Reading a series of antibody mutants against translation initiation factor IF-1

The target was translation initiation factor IF-1 from Petrotoga mobilis: MAKKDVVVMQGYIIEALPNANFKVKLDNGHEILAHISGRMRKNFIKILPGDRVTVEVSVYDLNKGRIVKREKVNKD

The starting binder was an antibody Fv, its heavy (HC) and light (LC) chains each numbered sequentially: VH: EVQLVQSGAEVKKPGASVKVSCKASGYTLTDYAMHWVRQAPGQGLEWIGGILPLFDYTIYRRKFQGRVTMTADTSTSTVYMELSSLRSEDTAVYYCARLLPDGKMYWGQGTLVTVSS VL: DVQVTQSPSSLSASVGDRVTITCRSSQSIEKFFSGYYFSWYLHKPGKAPQLLIYEASSRASGVPDRFSGSGSGTDFTLTISSLQPEDFATYYCMQLGNEQATFGQGTKVEIK

All structures and binding effects here were inferred by computation, not observed in experiments.

The first mutant put tryptophan in place of LC Glu99 and phenylalanine in place of LC Gln100, in CDR-L3. Both old residues made backbone hydrogen bonds to target Tyr60, and the glutamate also bonded to Asp5 and touched Lys4. This form was predicted to grip about as tightly as the start, which remained the working design. The tryptophan reached target Val7 and Val59, but both positions lost their bonds to Tyr60, so gains and losses may have cancelled.

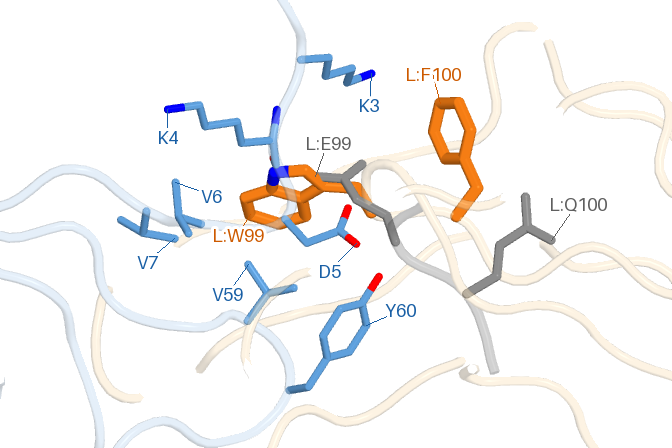
Tryptophan and phenylalanine (orange) replace LC Glu99 and Gln100 (gray), with target residues including Lys4, Asp5 and Tyr60 in blue. The close-ups each come from a single predicted structure, whose polar contacts are dashed; a bond that most other predictions lack is treated as absent in the text.

The second mutant had leucine in place of HC Tyr32, which grazed target Leu62 and Asn63 from CDR-H1, and glycine in place of LC Glu99. Predicted binding went up, and both edits entered the working design. The glycine gave up target Lys4 but kept the backbone bonds, while HC Leu54 gained target Asn28 and HC Tyr57 gained Val59. A more flexible CDR-L3 may have helped, though this mutant alone could not separate the edits.

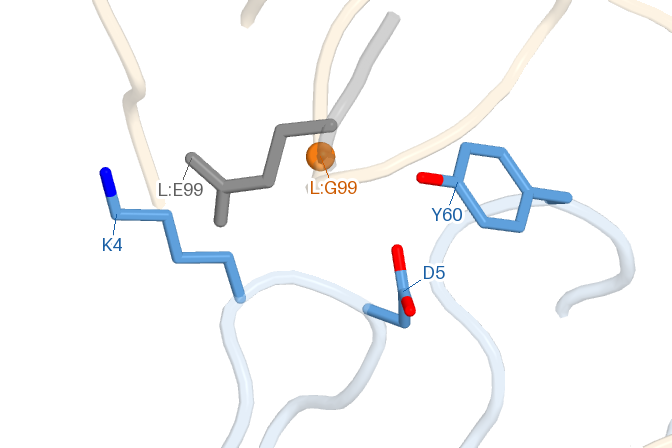
Glycine replaces LC Glu99 near target Lys4, Asp5 and Tyr60.

Next came tyrosine in place of LC Gly35, a CDR-L1 residue without lasting target contact. The modelled hold tightened, and the edit was kept. The tyrosine made no stable contact either, but LC Phe32 now met target Asp5 and Tyr60, and LC Phe33 met Arg66, suggesting an indirect effect through loop shape.

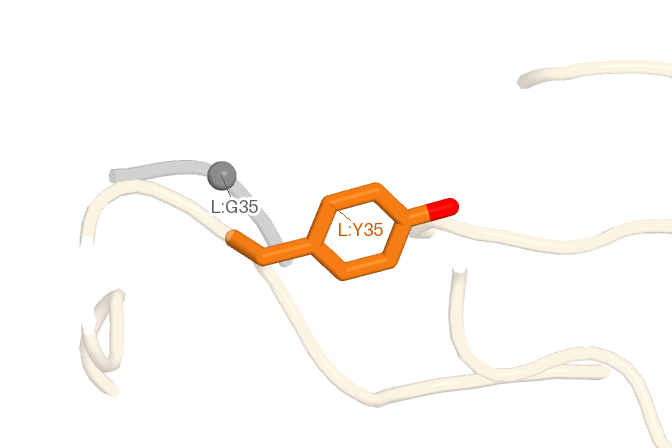
Tyrosine replaces LC Gly35, with no target residue close enough to draw.

The fourth mutant put tryptophan in place of LC Phe33, whose ring lay against target His35, Ser58, Lys64, Gly65 and Arg66. Predicted affinity was lower than that of the working design. Tryptophan lost Ser58 and Arg66, and neighbouring LC Phe32 left target Tyr60. The larger ring probably fitted this surface less well.

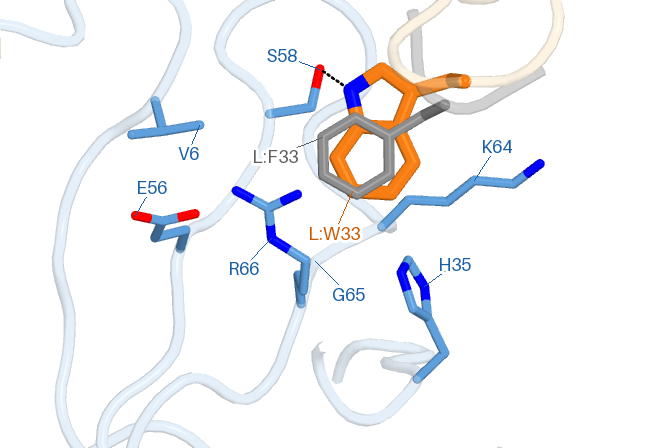
Tryptophan replaces LC Phe33 beside target His35, Ser58, Lys64 and Arg66.

Leucine in place of the same LC Phe33 followed. The computed effect was a reduction in binding, so phenylalanine stayed. Leucine reached only target Lys64. Hydrophobic character alone seemed insufficient where a flat ring could spread across backbone and long side chains.

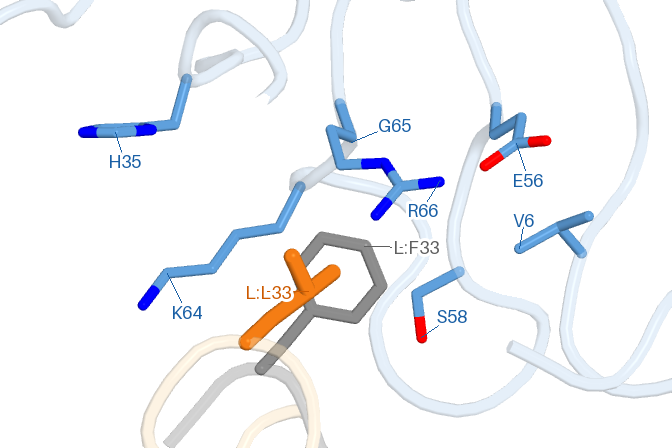
Leucine replaces LC Phe33 beside target His35, Ser58, Lys64 and Arg66.

The sixth mutant combined leucine in place of HC Ala33, which brushed target Val59, with tyrosine in place of LC Gly99, whose backbone bonded to target Asp5 and Tyr60. This form was predicted to grip far less tightly and was dropped. The complex could not be modelled reliably, so no contacts explained the result, and neither edit could be singled out.

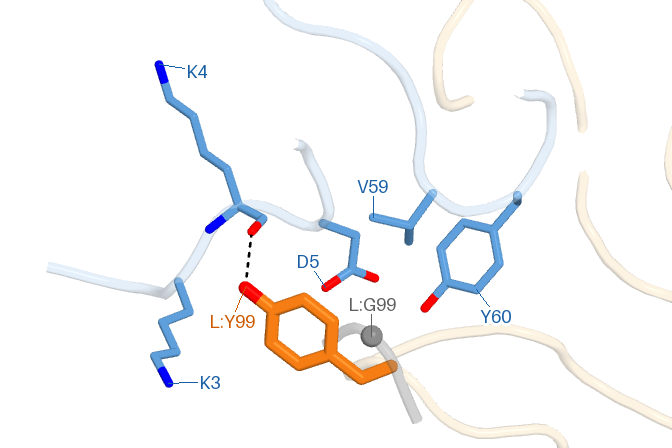
Tyrosine replaces LC Gly99, shown with target Lys4, Asp5, Val59 and Tyr60.

The seventh mutant had glycine in place of LC Ser34, which had no regular partner on the target. Predicted binding rose, and this became the working design. The glycine had no partner either, but adjacent LC Tyr35 now hydrogen-bonded to target Asp61 and rested against Lys64, while CDR-L3 lost its backbone bonds to target Asp5. Glycine allows unusual backbone angles and may have let CDR-L1 settle differently.

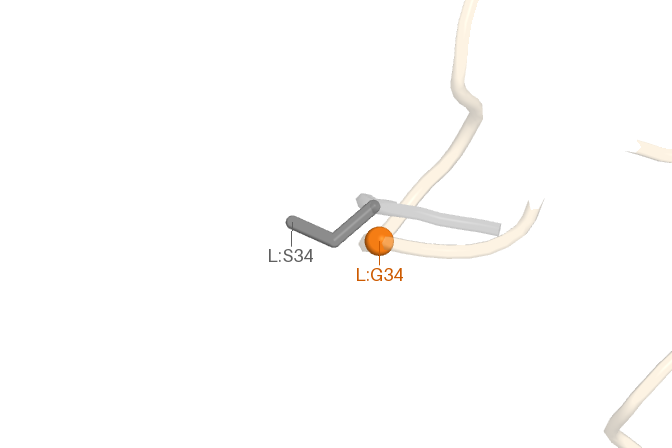
Glycine replaces LC Ser34, with no target residue within drawing range.

In CDR-H3, isoleucine went in place of HC Leu99, which leaned on target Tyr60. The modelled hold loosened, and leucine was retained. Isoleucine did not maintain that contact, and CDR-L1 lost hydrogen bonds to target Asp61 and Lys64. Since the two side chains are isomers, the likely cause was shape: isoleucine branches closer to the backbone.

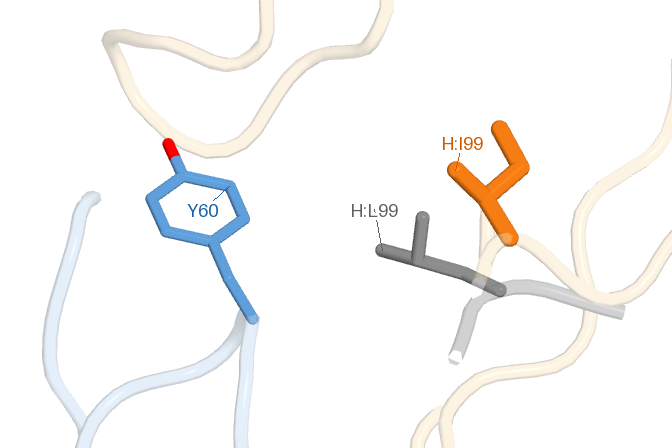
Isoleucine replaces HC Leu99 near target Tyr60.

The ninth mutant restored tyrosine in place of HC Leu32, which lightly touched target Leu62. Predicted affinity was similar, and the working design kept leucine. Tyrosine made the same glancing contact. This pointed to LC Gly99 as the likelier source of the second mutant's gain.

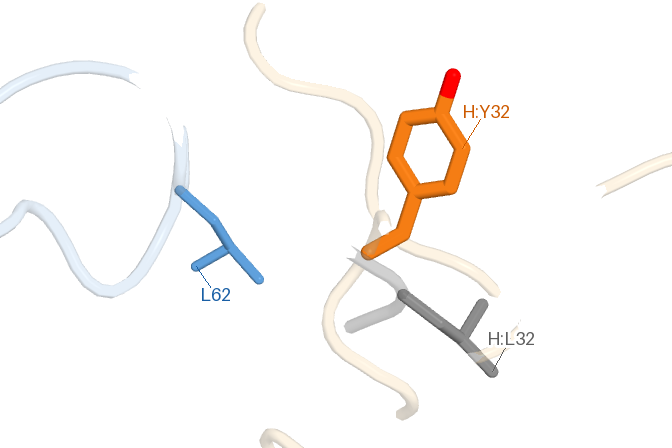
Tyrosine replaces HC Leu32 near target Leu62.

Leucine then went in place of LC Tyr36, a CDR-L1 residue that did not consistently meet the target. The computed effect on binding was neutral, and the edit was not adopted. Leucine also stayed clear of the target, presumably why the exchange mattered little.

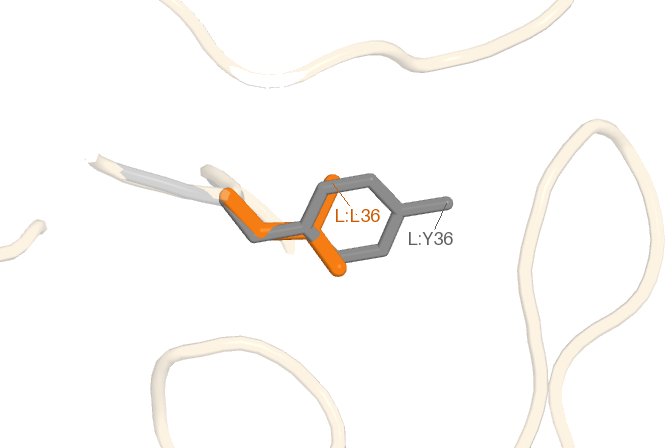
Leucine replaces LC Tyr36, with no target residue near enough to show.

The eleventh mutant paired serine in place of LC Lys31, which lacked a stable contact, with leucine in place of LC Phe33, which by now added a backbone bond to target Lys64 to its ring contacts. This form was predicted to grip far less tightly and was discarded. Serine found no partner, leucine again touched only Lys64, and LC Phe32 lost target Asp5 and Tyr60. Given the fifth mutant, losing the ring probably contributed, but the serine's share was unknown.

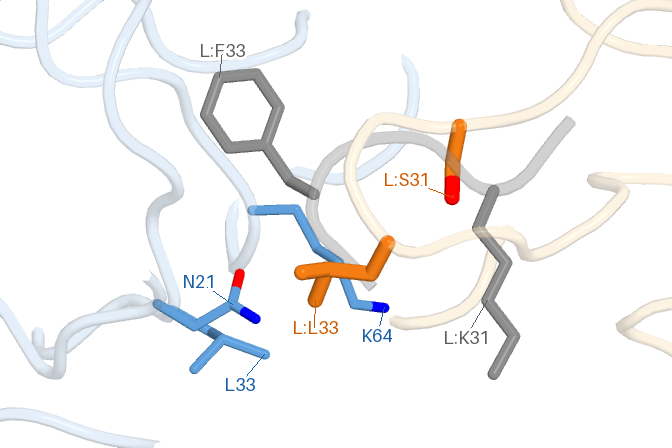
Leucine and serine replace LC Phe33 and Lys31, with the old binder overlaid on the new pose and target Asn21, Leu33 and Lys64 drawn.

The next edit was glycine in place of LC Asn98, which made a backbone hydrogen bond to target Tyr60. Predicted binding stayed put, as did the working design. Glycine made the same bond, so the side chain appeared dispensable.

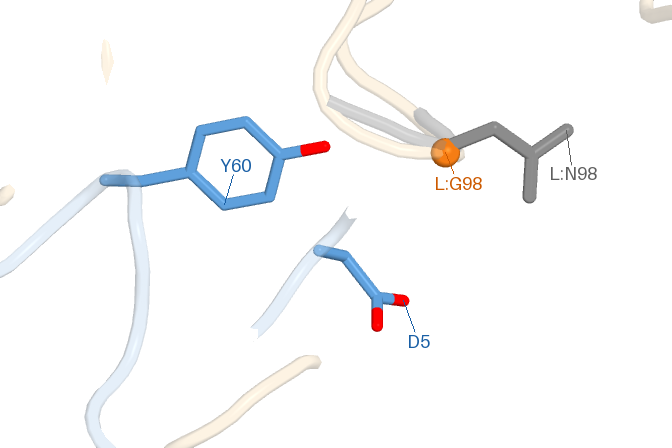
Glycine replaces LC Asn98 near target Asp5 and Tyr60.

In CDR-H1, glycine went in place of HC Asp31, which touched target Leu62 and hydrogen-bonded to Asn63. The modelled hold was essentially unchanged, and aspartate remained. Glycine lost the bond and only skimmed Leu62. A hydrogen bond that competes with water often adds little, which may have applied here.

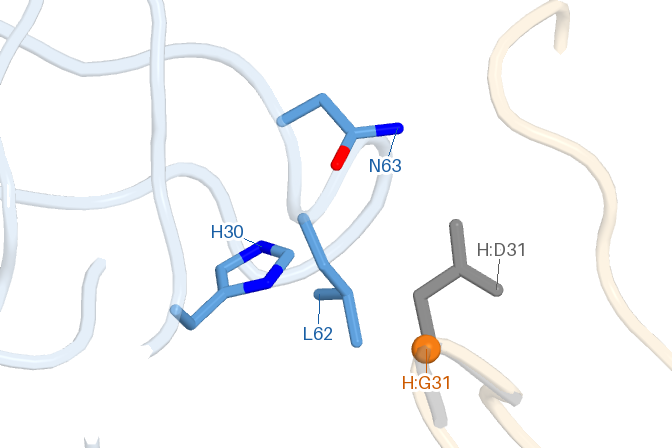
Glycine replaces HC Asp31 near target His30, Leu62 and Asn63.

The fourteenth mutant had phenylalanine in place of HC Leu99, a partner of target Tyr60, and threonine in place of LC Phe33, which covered target His35, Ser58 and Lys64 through Arg66. Predicted affinity was far lower, and neither edit was kept. The new phenylalanine made no lasting contact, and threonine retained only His35. Both positions had been sensitive to single edits, so either or both could have been responsible.

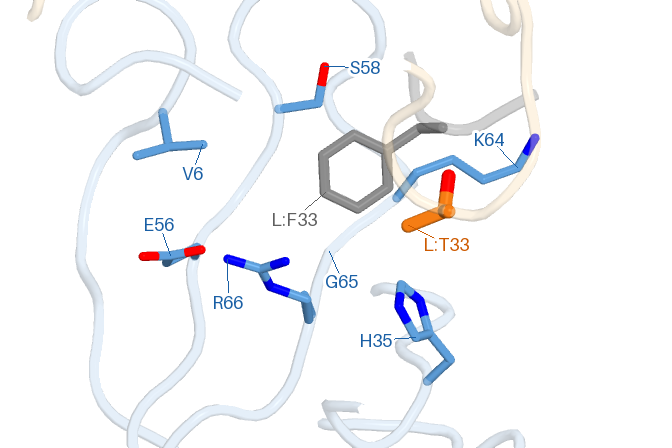
Threonine replaces LC Phe33 beside target His35, Ser58, Lys64 and Arg66.

Histidine then went in place of LC Tyr35, which hydrogen-bonded to target Asp61 and lay against it and Lys64. The computed effect was neutral, and tyrosine stayed. Histidine only grazed Asp61, and LC Phe33 lost its backbone bond to Lys64. Neither bond therefore seemed essential, consistent with this position acting through loop shape.

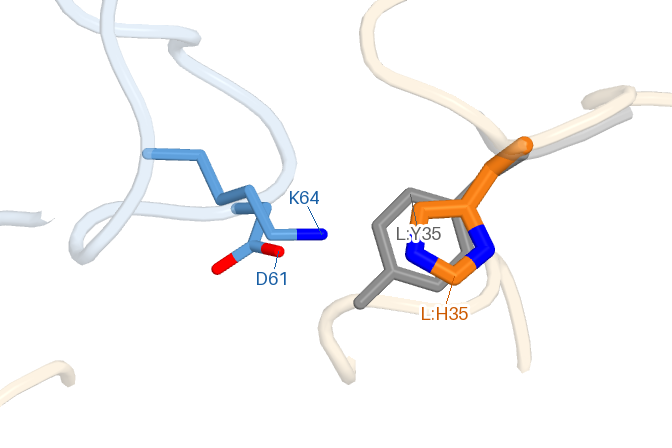
Histidine replaces LC Tyr35 near target Asp61 and Lys64.

The sixteenth mutant put histidine in place of HC Leu100, a CDR-H3 residue in faint contact with target Tyr60. This form was predicted to grip far less tightly and was set aside. Histidine hydrogen-bonded to target Asp61, but HC Leu99 lost Tyr60, and HC Tyr57 and Ile59 lost target Lys4. The new polar contact apparently came with a costly shift of the wider interface.

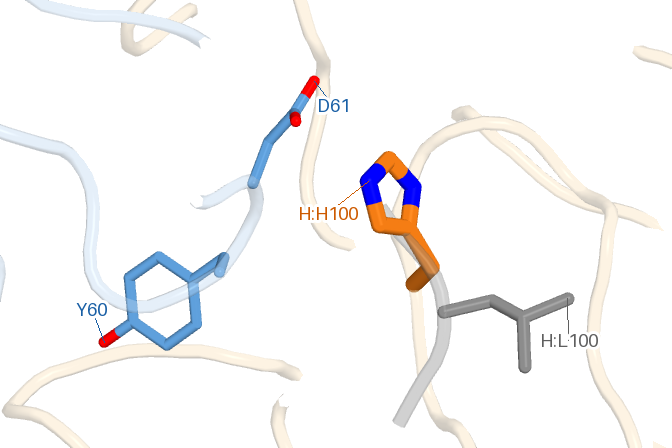
Histidine replaces HC Leu100 near target Tyr60 and Asp61.

Methionine was also tried in place of HC Leu100. Predicted binding held level, and the working design was left alone. Methionine brushed target Tyr60 as leucine had, suggesting that a flexible nonpolar side chain preserved the arrangement.

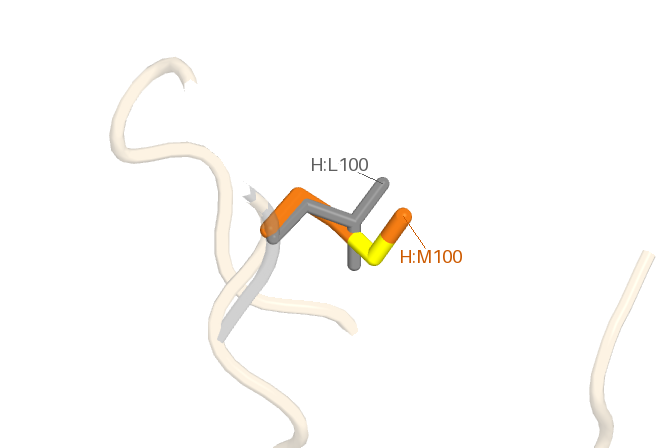
Methionine replaces HC Leu100, with no target residue close enough to draw.

The best design overall was the seventh mutant, predicted to bind far better than the start. It carried leucine in place of HC Tyr32, glycine in place of LC Ser34, tyrosine in place of LC Gly35 and glycine in place of LC Glu99: VH: EVQLVQSGAEVKKPGASVKVSCKASGYTLTDLAMHWVRQAPGQGLEWIGGILPLFDYTIYRRKFQGRVTMTADTSTSTVYMELSSLRSEDTAVYYCARLLPDGKMYWGQGTLVTVSS VL: DVQVTQSPSSLSASVGDRVTITCRSSQSIEKFFGYYYFSWYLHKPGKAPQLLIYEASSRASGVPDRFSGSGSGTDFTLTISSLQPEDFATYYCMQLGNGQATFGQGTKVEIK

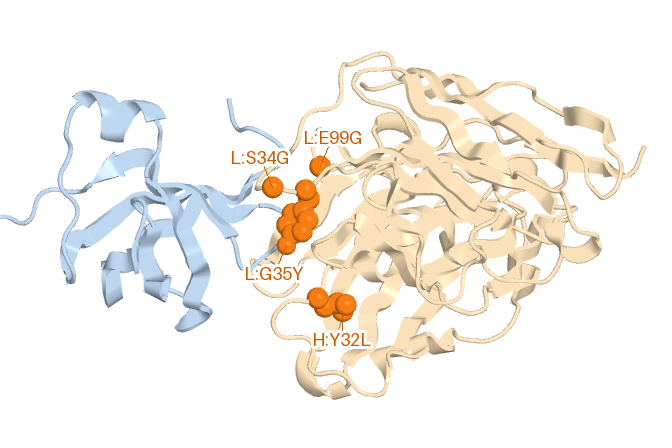
The whole final complex shows the target in pale blue, the binder in pale orange and the side chains that differ from the start as orange spheres.

Taken together, the predictions favored a binder that surrounded the target's loop from Val59 to Asn63 and covered the neighbouring strands. Target Tyr60 was central, meeting the side chains of HC Leu99 and LC Phe32, Tyr37 and Leu96, and the backbone of LC Gly97 through Gly99. HC Leu52, Leu54 and Phe55 covered a largely hydrophobic target patch including Val7, Met9, Val57 and Leu62, although no mutant tested them.

The preferred side chains were phenylalanine at LC 33, leucine at HC 99, and leucine or methionine at HC 100. The predictions also favored glycine at LC 34, tyrosine or histidine at LC 35 and probably glycine at LC 99, seemingly for their effects on loop shape. They argued against enlarging or removing the ring at LC 33, changing the branching at HC 99, or accepting a new hydrogen bond from HC 100 at the expense of the packing around target Tyr60.